# Side-chain swaps in a nanobody against urease subunit gamma

The target is urease subunit gamma from Jannaschia sp.

Target sequence: MNLTPREKDKLLISLAAMVARGRLERGCKLNHPEAIALITDYVVEGARDGRAVADLMEAGAHVITADQCMDGIAAMIHDVQVEATFPDGTKLVTVHHPIR

Starting nanobody, numbered sequentially along the chain: QVQLVESGGGLVQAGDSLRLSCAASGRTFSNFAMGWFRQALGKEREFVAVIDGSGGSTYYTDSVKGRFTISRDNAKNTVYLQMNSLKPEDTAVYYCARGLNSTTDYGDDRRIYDYWGQGTQVTVSS

Structure prediction before any mutation:
């Protein structure tokens, strides 16, 4: 499989998000990398679907809530920056204060 | 592995009521939002309603607001959709879905849902 580093990173994000969902199923609170993965995967898939950057910036802050995360995680994560591929090119999406 | 099984669909007359049920298997049901979607013949699946894990917050698409009520019984791992004042436009296959416990006014995004039921047909004749 001949993938660029960015393509490999997207696959790893998708897998990490699947793991995070499984941990929620088992009753775990999300840790730092799990929360990041869920938000990042949401943005990456939204970009692939052609959603606007502004829409993803707003909607990405509503994917998970603080009560799903371990204590302190929501306050620790000030923003999530995602370099995402849209139909018309690669753009940076920043989700500010993503866990509320 | 989570399984979702809808029931309660059928053929009714305009103005009638139906109550759909969705039984969920798996653990920690109350950690997840539950949603209802519907798909009319030849159309894309559309959002109907969502309820958060605790049952404290709900959100509805505009066309069903005031007529449909989503509820859940976390002791029975079951979510319900009470559909009142049914219209022919409500005719569709109704799907139950489980997803991330997002802010409910963002629960219309299919991307937050990881498990879906097989659907139950609701047909409203005039």
């Amino acid at each position: 499989m001949n993938l660029t580093p960015r393509e490999k990173d997207k696959l790893l994000i998708s897998l990490a998000a699947m793991v995070a969902r499984g941990r929620l199923e088992r009753g775990c609170k999300l840790n730092h990398p799990e929360a990041i993965a869920l938000i990042t995967d949401y943005v990456v898939e939204g970009a692939r679907d052609g959603r606007a950057v502004a829409d993803l910036m707003e909607a990405g802050a509503h994917v998970i809530t603080a009560d799903q995360c371990m204590d302190g995680i929501a306050a620790m994560i000030h923003d999530v920056q995602v370099e995402a591929t849209f139909p018309d090119g690669t753009k940076l999406v920043t989700v500010h204060h993503p866990i509320r | 592995q989570v399984q979702l099984v809808e029931s309660g669909g059928g053929l009714v007359q305009a103005g009638d009521s139906l109550r759909l049920s969705c039984a969920a298997s798996g653990r920690t049901f109350s950690n997840f939002a539950m949603g209802w979607f519907r798909q009319a013949l030849g159309k894309e699946r559309e959002f109907v309603a969502v309820i958060d894990g605790s049952g404290g917050s709900t959100y509805y698409t505009d066309s069903v607001k005031g007529r449909f009520t989503i509820s859940r019984d976390n002791a029975k791992n079951t979510v319900y959709l009470q559909m009142n004042s049914l219209k022919p436009e409500d005719t569709a296959v109704y799907y139950c879905a489980r997803g991330l416990n997002s802010t409910t006014d963002y629960g219309d995004d299919r991307r937050i849902y990881d498990y879906w039921g097989q659907g139950t047909q609701v047909t409203v004749s005039s």

All structures and binding effects described here are computed, not measured.

## Design 1: N101Y and Y106W

The predicted effect of N101Y with Y106W on affinity is strongly detrimental. In the binder's CDR3 loop, Asn101 only grazes the target, while Tyr106 hydrogen-bonds to target Glu58 and lies against Ala59 and His62. With both side chains enlarged, no reliable binding pose emerges, and neither swap can be blamed alone. The starting nanobody remains the baseline.

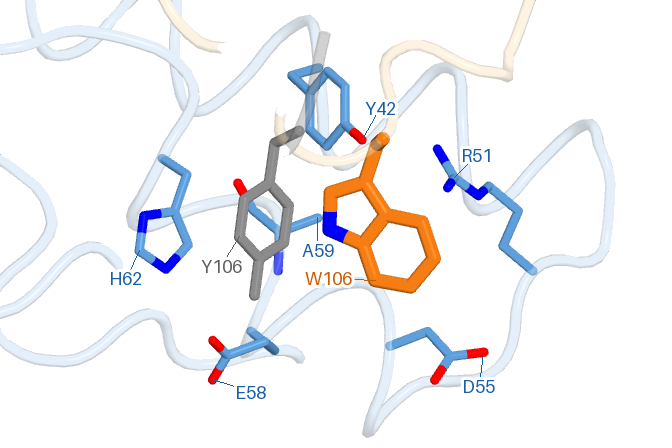
Y106W near target Glu58, Ala59 and His62, with the old side chain gray, the new one orange and target residues blue. Here and below, any dashes link polar atoms that lie close in one sampled model; the description keeps to bonds found in a majority of the models.

## Design 2: N101V and R111G

Together, N101V and R111G are predicted to reduce affinity sharply. Valine replaces a polar CDR3 side chain with a branched, nonpolar one. Glycine removes the arginine that rests on target Tyr42 and forms salt bridges with Glu45 and Asp49. The resulting complex is too uncertain to interpret, and this design cannot separate the two effects.

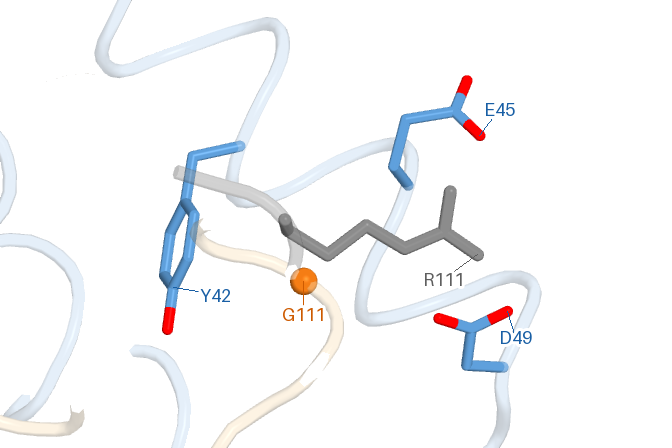
R111G beside target Tyr42, Glu45 and Asp49.

## Design 3: L100W

With L100W on the binder, computed affinity falls far below the baseline. Leu100 in CDR3 nestles against the target's helical residues Arg21 and Leu38. The variant cannot be placed with confidence, plausibly because tryptophan's rigid double ring is too large for that space.

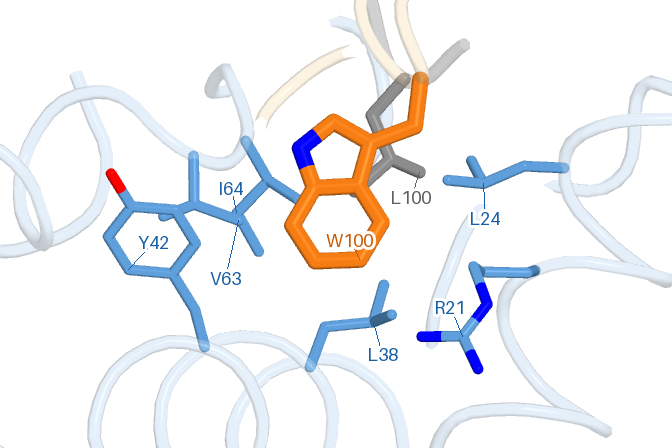
L100W among target Arg21, Leu24, Leu38, Tyr42 and Val63.

## Design 4: N101F and Y106T

The N101F, Y106T variant is expected to engage the target far less strongly than the baseline. The binder gains a ring at 101 and loses the one lying against target Glu58, Ala59 and His62. No dependable pose results. As in design 1, the positions change together, so either or both may be responsible.

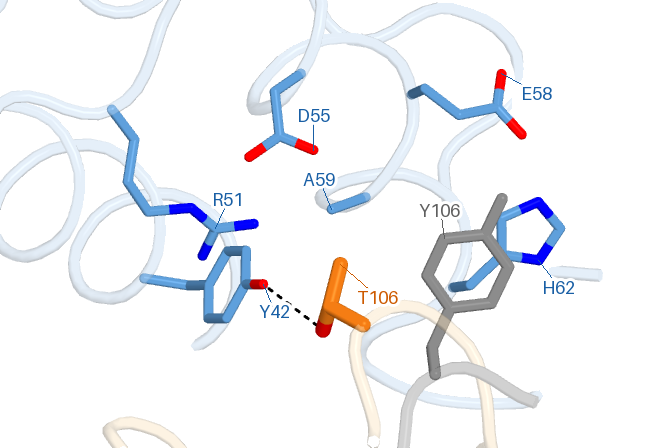
Y106T with target Glu58, Ala59 and His62.

## Design 5: R27H

Modelled binding deteriorates greatly after R27H. Arg27, in the binder's CDR1 loop, hydrogen-bonds to target Glu25 through its backbone, which histidine could in principle do too. Yet the variant has no trustworthy pose, a result the contacts do not explain.

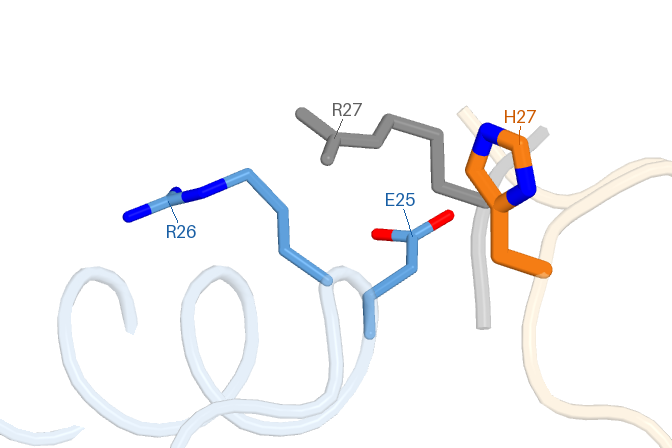
R27H next to target Glu25 and Arg26.

## Design 6: R111G

The predicted effect of R111G alone is beneficial. The binder gives up its salt bridges to target Glu45 and Asp49, and contacts shift along CDR3. Leu100 gains a backbone hydrogen bond to target Gln68, and Asn101 bonds to the backbone of target His62. Meanwhile Leu100 leaves target Leu38, and binder Ser102 and Thr103 lose contacts.

Glycine's flexibility may let the loop settle in a way that outweighs those losses. The comparison also points to N101V as the harmful swap in design 2. R111G enters the baseline.

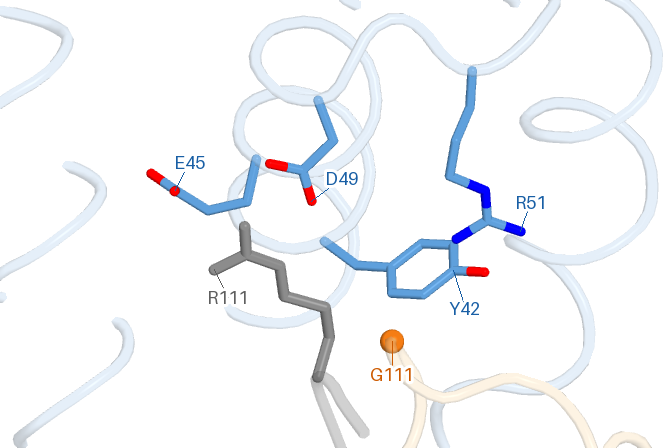
R111G with target Tyr42, Glu45, Asp49 and Arg51.

## Design 7: F32V

The F32V swap is predicted to reduce affinity severely. Phe32 in CDR1 lies against Leu24 and Glu25 on a target helix. Valine is probably too short to cover that surface, and the variant finds no convincing placement.

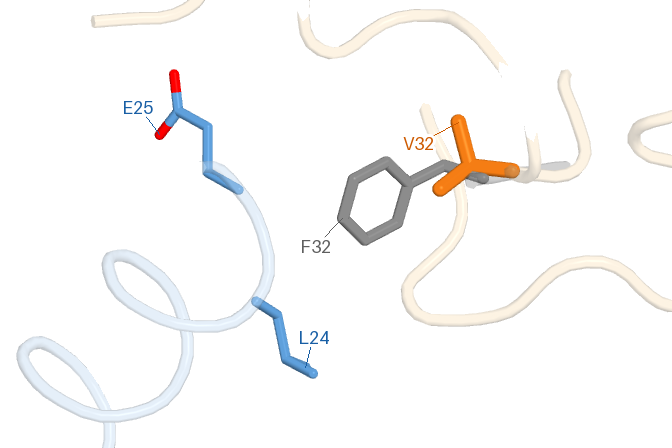
F32V facing target Leu24 and Glu25.

## Design 8: F32Y and D109W

With F32Y and D109W on the binder, computed affinity decreases relative to the baseline. Tyr32 hydrogen-bonds to target Glu25 but loses phenylalanine's packing. In CDR3, Asp109 has a hydrogen bond to target Tyr42 and a salt bridge with Arg51, whereas tryptophan holds no lasting contact. Either loss could matter, and new contacts from binder Leu100 and Gly111 apparently do not compensate.

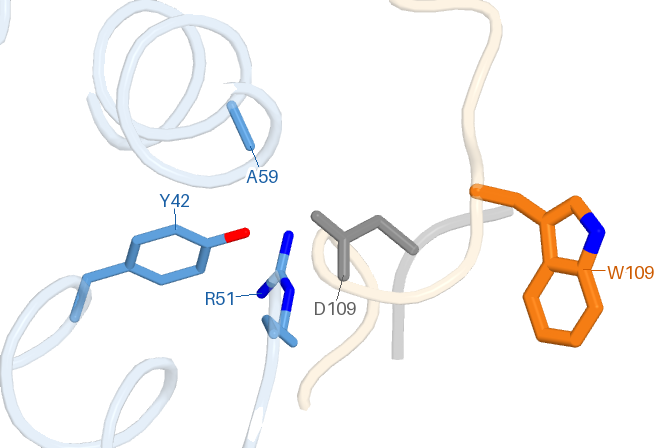
D109W near target Tyr42, Arg51 and Ala59.

## Design 9: T28A

The T28A variant is expected to engage the target less strongly than the baseline. Thr28 in CDR1 sits against target Glu25 and hydrogen-bonds to its backbone. Alanine has no hydroxyl and only brushes this region, which suggests that the small polar contact is worth keeping.

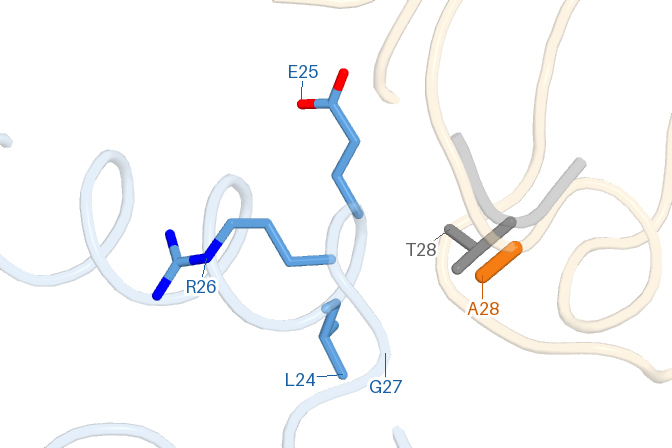
T28A alongside target Leu24, Glu25, Arg26 and Gly27.

## Design 10: L100I and I112M

Modelled binding improves after L100I and I112M, both in CDR3. Ile100 keeps the backbone hydrogen bond to target Gln68 and leans on Val63 instead of Arg21. Met112 retains isoleucine's contacts with target Tyr42 and Val63 and also reaches Ala59 and His62. Binder Asp105 gains a hydrogen bond to that histidine as well.

The longer, flexible methionine may follow this largely nonpolar patch more closely, although neither swap is tested alone. Both are carried forward.

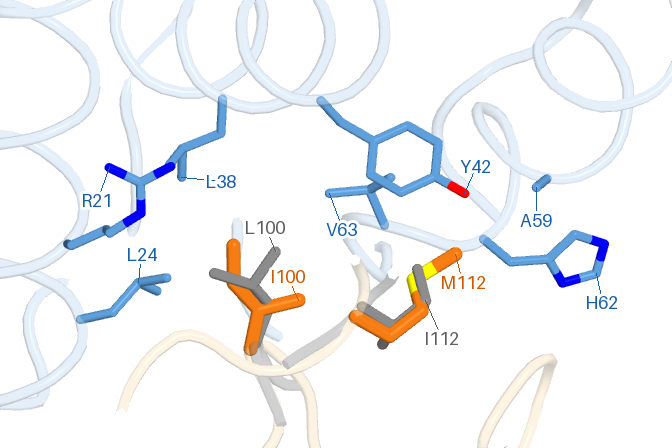
L100I and I112M among target Arg21, Tyr42, Ala59, His62 and Val63.

## Design 11: D109Y

The predicted effect of D109Y is strongly detrimental. Tyrosine still touches and hydrogen-bonds to target Arg51, but it cannot form a salt bridge, and the bond to target Tyr42 disappears. Binder Met112 also loses its hold on target Tyr42 and Ala59. A neutral hydrogen bond seems a poor substitute for the carboxylate here.

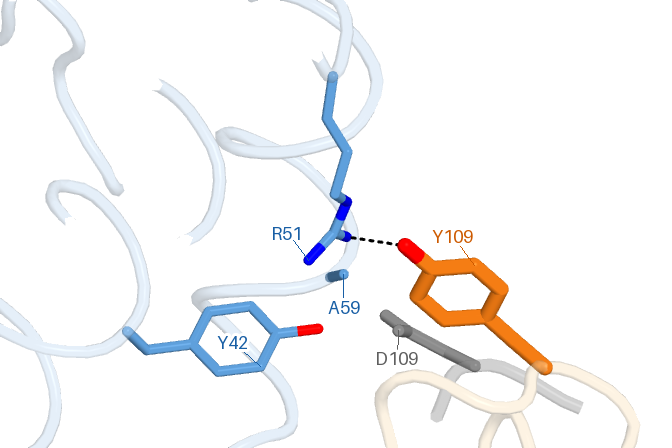
D109Y beside target Tyr42, Arg51 and Ala59.

## Design 12: D114Y

The D114Y swap is predicted to enhance affinity. Asp114 in CDR3 forms a salt bridge with target Arg21 in the starting design, but in the current baseline it merely rests against that residue. Tyrosine keeps the contact, and its ring may offer arginine a broader surface. Binder Ile100 also gains packing against target Arg21 and Leu24, while Asp105 lets go of target His62. D114Y joins the baseline.

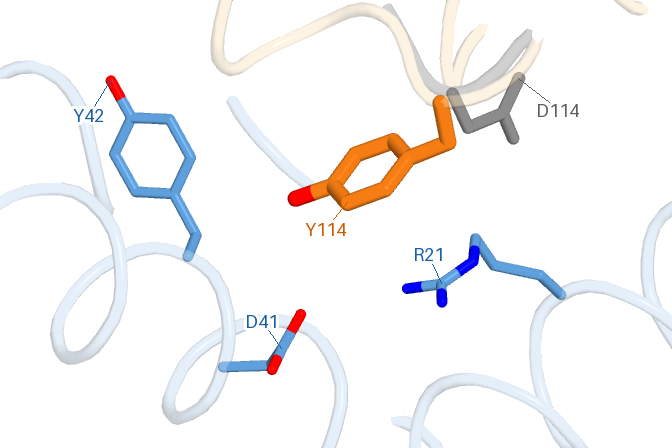
D114Y with target Arg21, Asp41 and Tyr42.

## Design 13: D109K

With D109K on the binder, computed affinity drops far below the baseline. Lysine keeps neither the hydrogen bond to target Tyr42 nor the salt bridge with Arg51, whose positive charge probably repels it. Alongside the tyrosine and tryptophan variants, this suggests that the site favors a compact acidic residue.

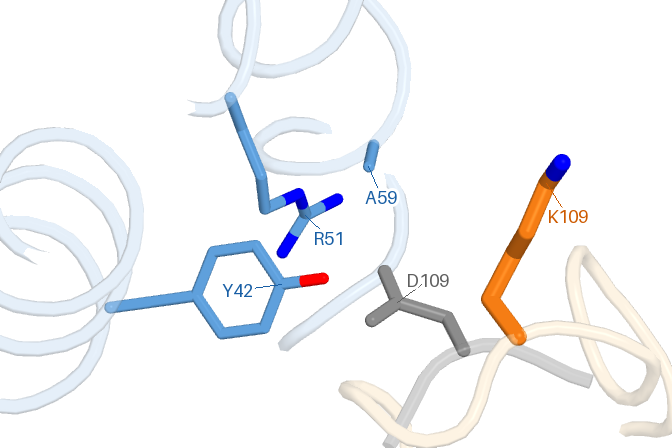
D109K near target Tyr42, Arg51 and Ala59.

## Design 14: T28I and Y114G

The T28I, Y114G variant is expected to engage the target less strongly than the baseline. Isoleucine is branched like threonine but lacks the hydroxyl for bonding to the backbone of target Glu25. Gly114 scarcely reaches target Arg21, and binder Ile100 slips away from target Arg21 and Leu24. Both swaps plausibly contribute, despite a new salt bridge from binder Arg110 to target Asp49.

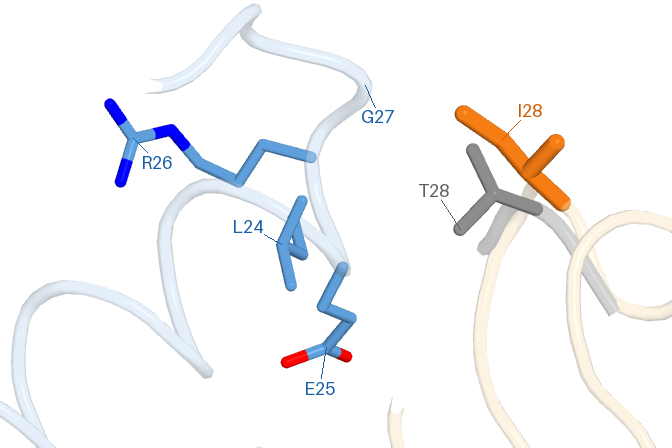
T28I next to target Leu24, Glu25, Arg26 and Gly27.

## Design 15: G26P and D105R

Modelled binding remains comparable after G26P and D105R. In CDR1, proline loses glycine's faint contact with target Glu25. In CDR3, arginine turns a glancing contact with target His62 into packing and a hydrogen bond. These changes may be minor or may cancel, and neither is kept.

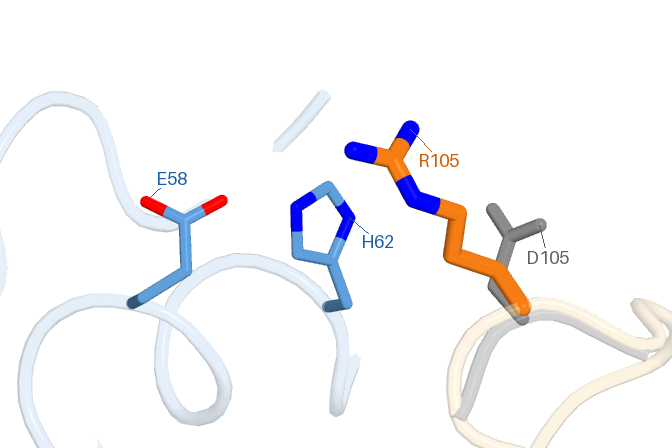
D105R beside target Glu58 and His62.

## Design 16: F32L

The predicted effect of F32L is strongly detrimental. Leucine is hydrophobic and longer than valine, yet it loses target Leu24 and only skims Glu25. Nonpolar character alone appears insufficient at this CDR1 position, where the reach and flat face of phenylalanine probably matter.

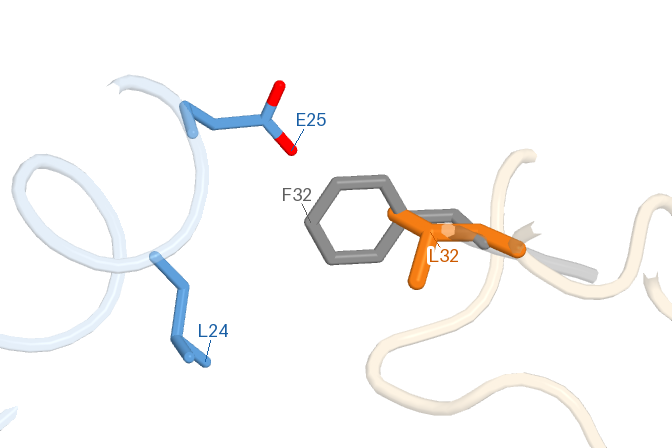
F32L facing target Leu24 and Glu25.

## Design 17: I100R

The I100R swap is predicted to reduce affinity sharply. The backbone hydrogen bond to target Gln68 survives, but packing against target Arg21, Leu24 and Val63 gives way to contact with Tyr42. The new positive charge also sits close to target Arg21. Repulsion and lost packing likely outweigh the hydrogen bonds gained by binder Tyr106 and Tyr114.

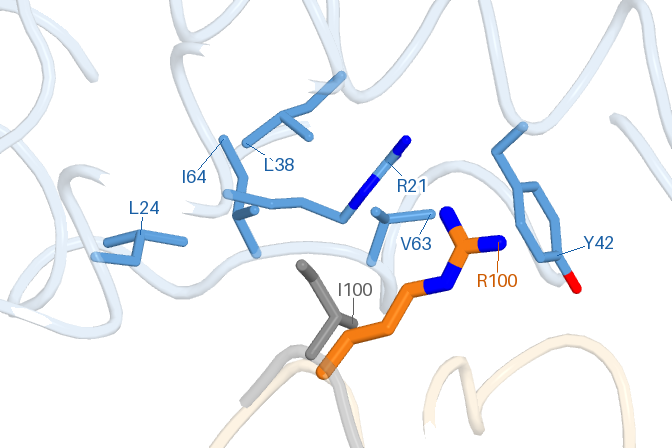
I100R among target Arg21, Leu24, Tyr42 and Val63.

## Design 18: F32R and Y106P

With F32R and Y106P on the binder, computed affinity is far lower than the baseline's. The swaps remove one ring from target Leu24 and Glu25 and another from Ala59 and His62, and proline also restricts the CDR3 backbone. No credible pose is found, and each swap's share of the loss is unknown.

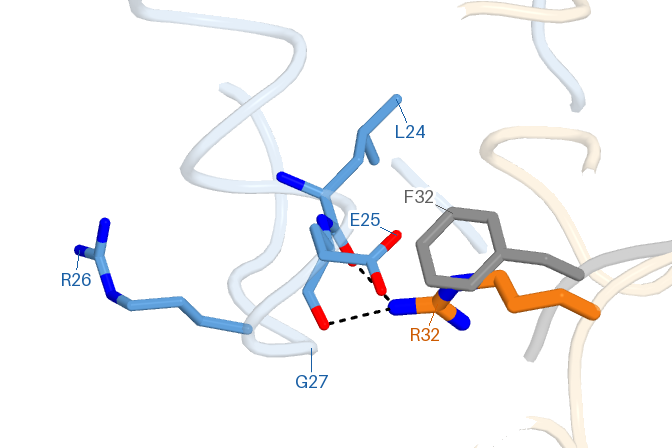
F32R near target Leu24, Glu25, Arg26 and Gly27.

## Design 19: R27N

The R27N variant is expected to engage the target about as strongly as the baseline. Binder Arg27 now lies against target Arg26, bringing like charges together. Asparagine removes both the packing and the likely repulsion, perhaps an even trade. Arginine thus seems dispensable, which leaves the histidine result on the earlier baseline unexplained. R27N is not kept.

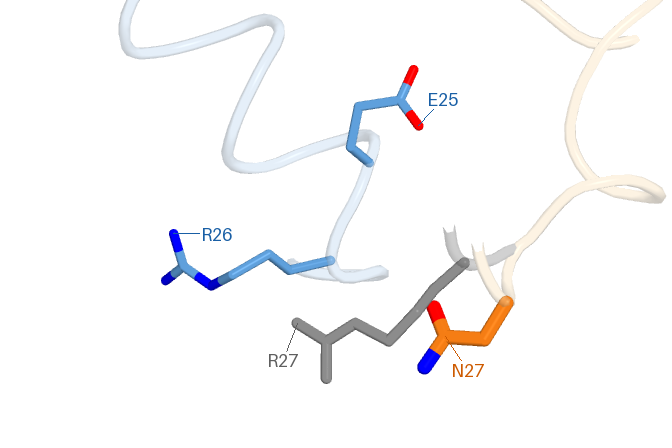
R27N alongside target Glu25 and Arg26.

## The final design: L100I, R111G, I112M and D114Y

Design 12 is the best overall. It is predicted to bind far better than the starting nanobody, and its interface is modelled with confidence.

Final sequence: QVQLVESGGGLVQAGDSLRLSCAASGRTFSNFAMGWFRQALGKEREFVAVIDGSGGSTYYTDSVKGRFTISRDNAKNTVYLQMNSLKPEDTAVYYCARGINSTTDYGDDRGMYYYWGQGTQVTVSS

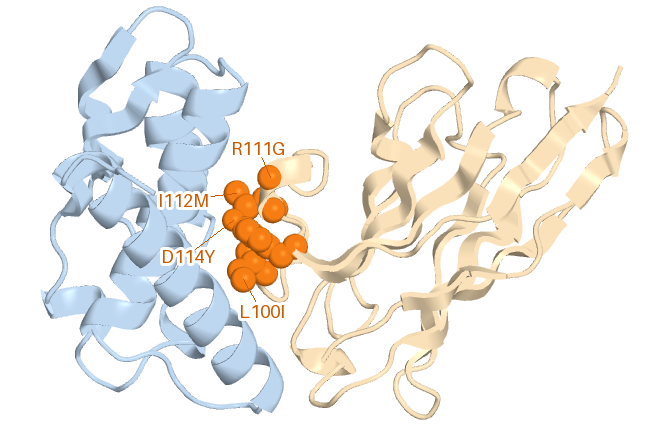
The whole final complex, with the target pale blue, the binder pale orange and the side chains that differ from the start as orange spheres.

## What this target wants from a binder

In CDR1, the predictions favor phenylalanine at 32 against target Leu24 and Glu25, and threonine at 28 to hydrogen-bond to the Glu25 backbone. Binder Val2, in the framework, and Arg98, through a salt bridge, also meet that glutamate, though neither is varied here.

In CDR3, they favor a medium-sized aliphatic residue at 100 against target Arg21, Leu24 and Val63, and a flexible nonpolar one at 112 across target Tyr42, Ala59, His62 and Val63. Isoleucine and methionine are supported as a pair. They also favor aspartate at 109 for target Tyr42 and Arg51, glycine at 111 even at the cost of salt bridges, and tyrosine at 114 against target Arg21. Binder Asn101 and Tyr106 are sensible to keep, although the evidence comes from paired swaps.

The predictions disfavor smaller aliphatic residues at 32, loss of the hydroxyl at 28, tryptophan or arginine at 100, valine at 101, and aromatic or positive residues at 109. Positions 26, 27 and 105 tolerate some change without predicted gain, but histidine at 27 is best avoided.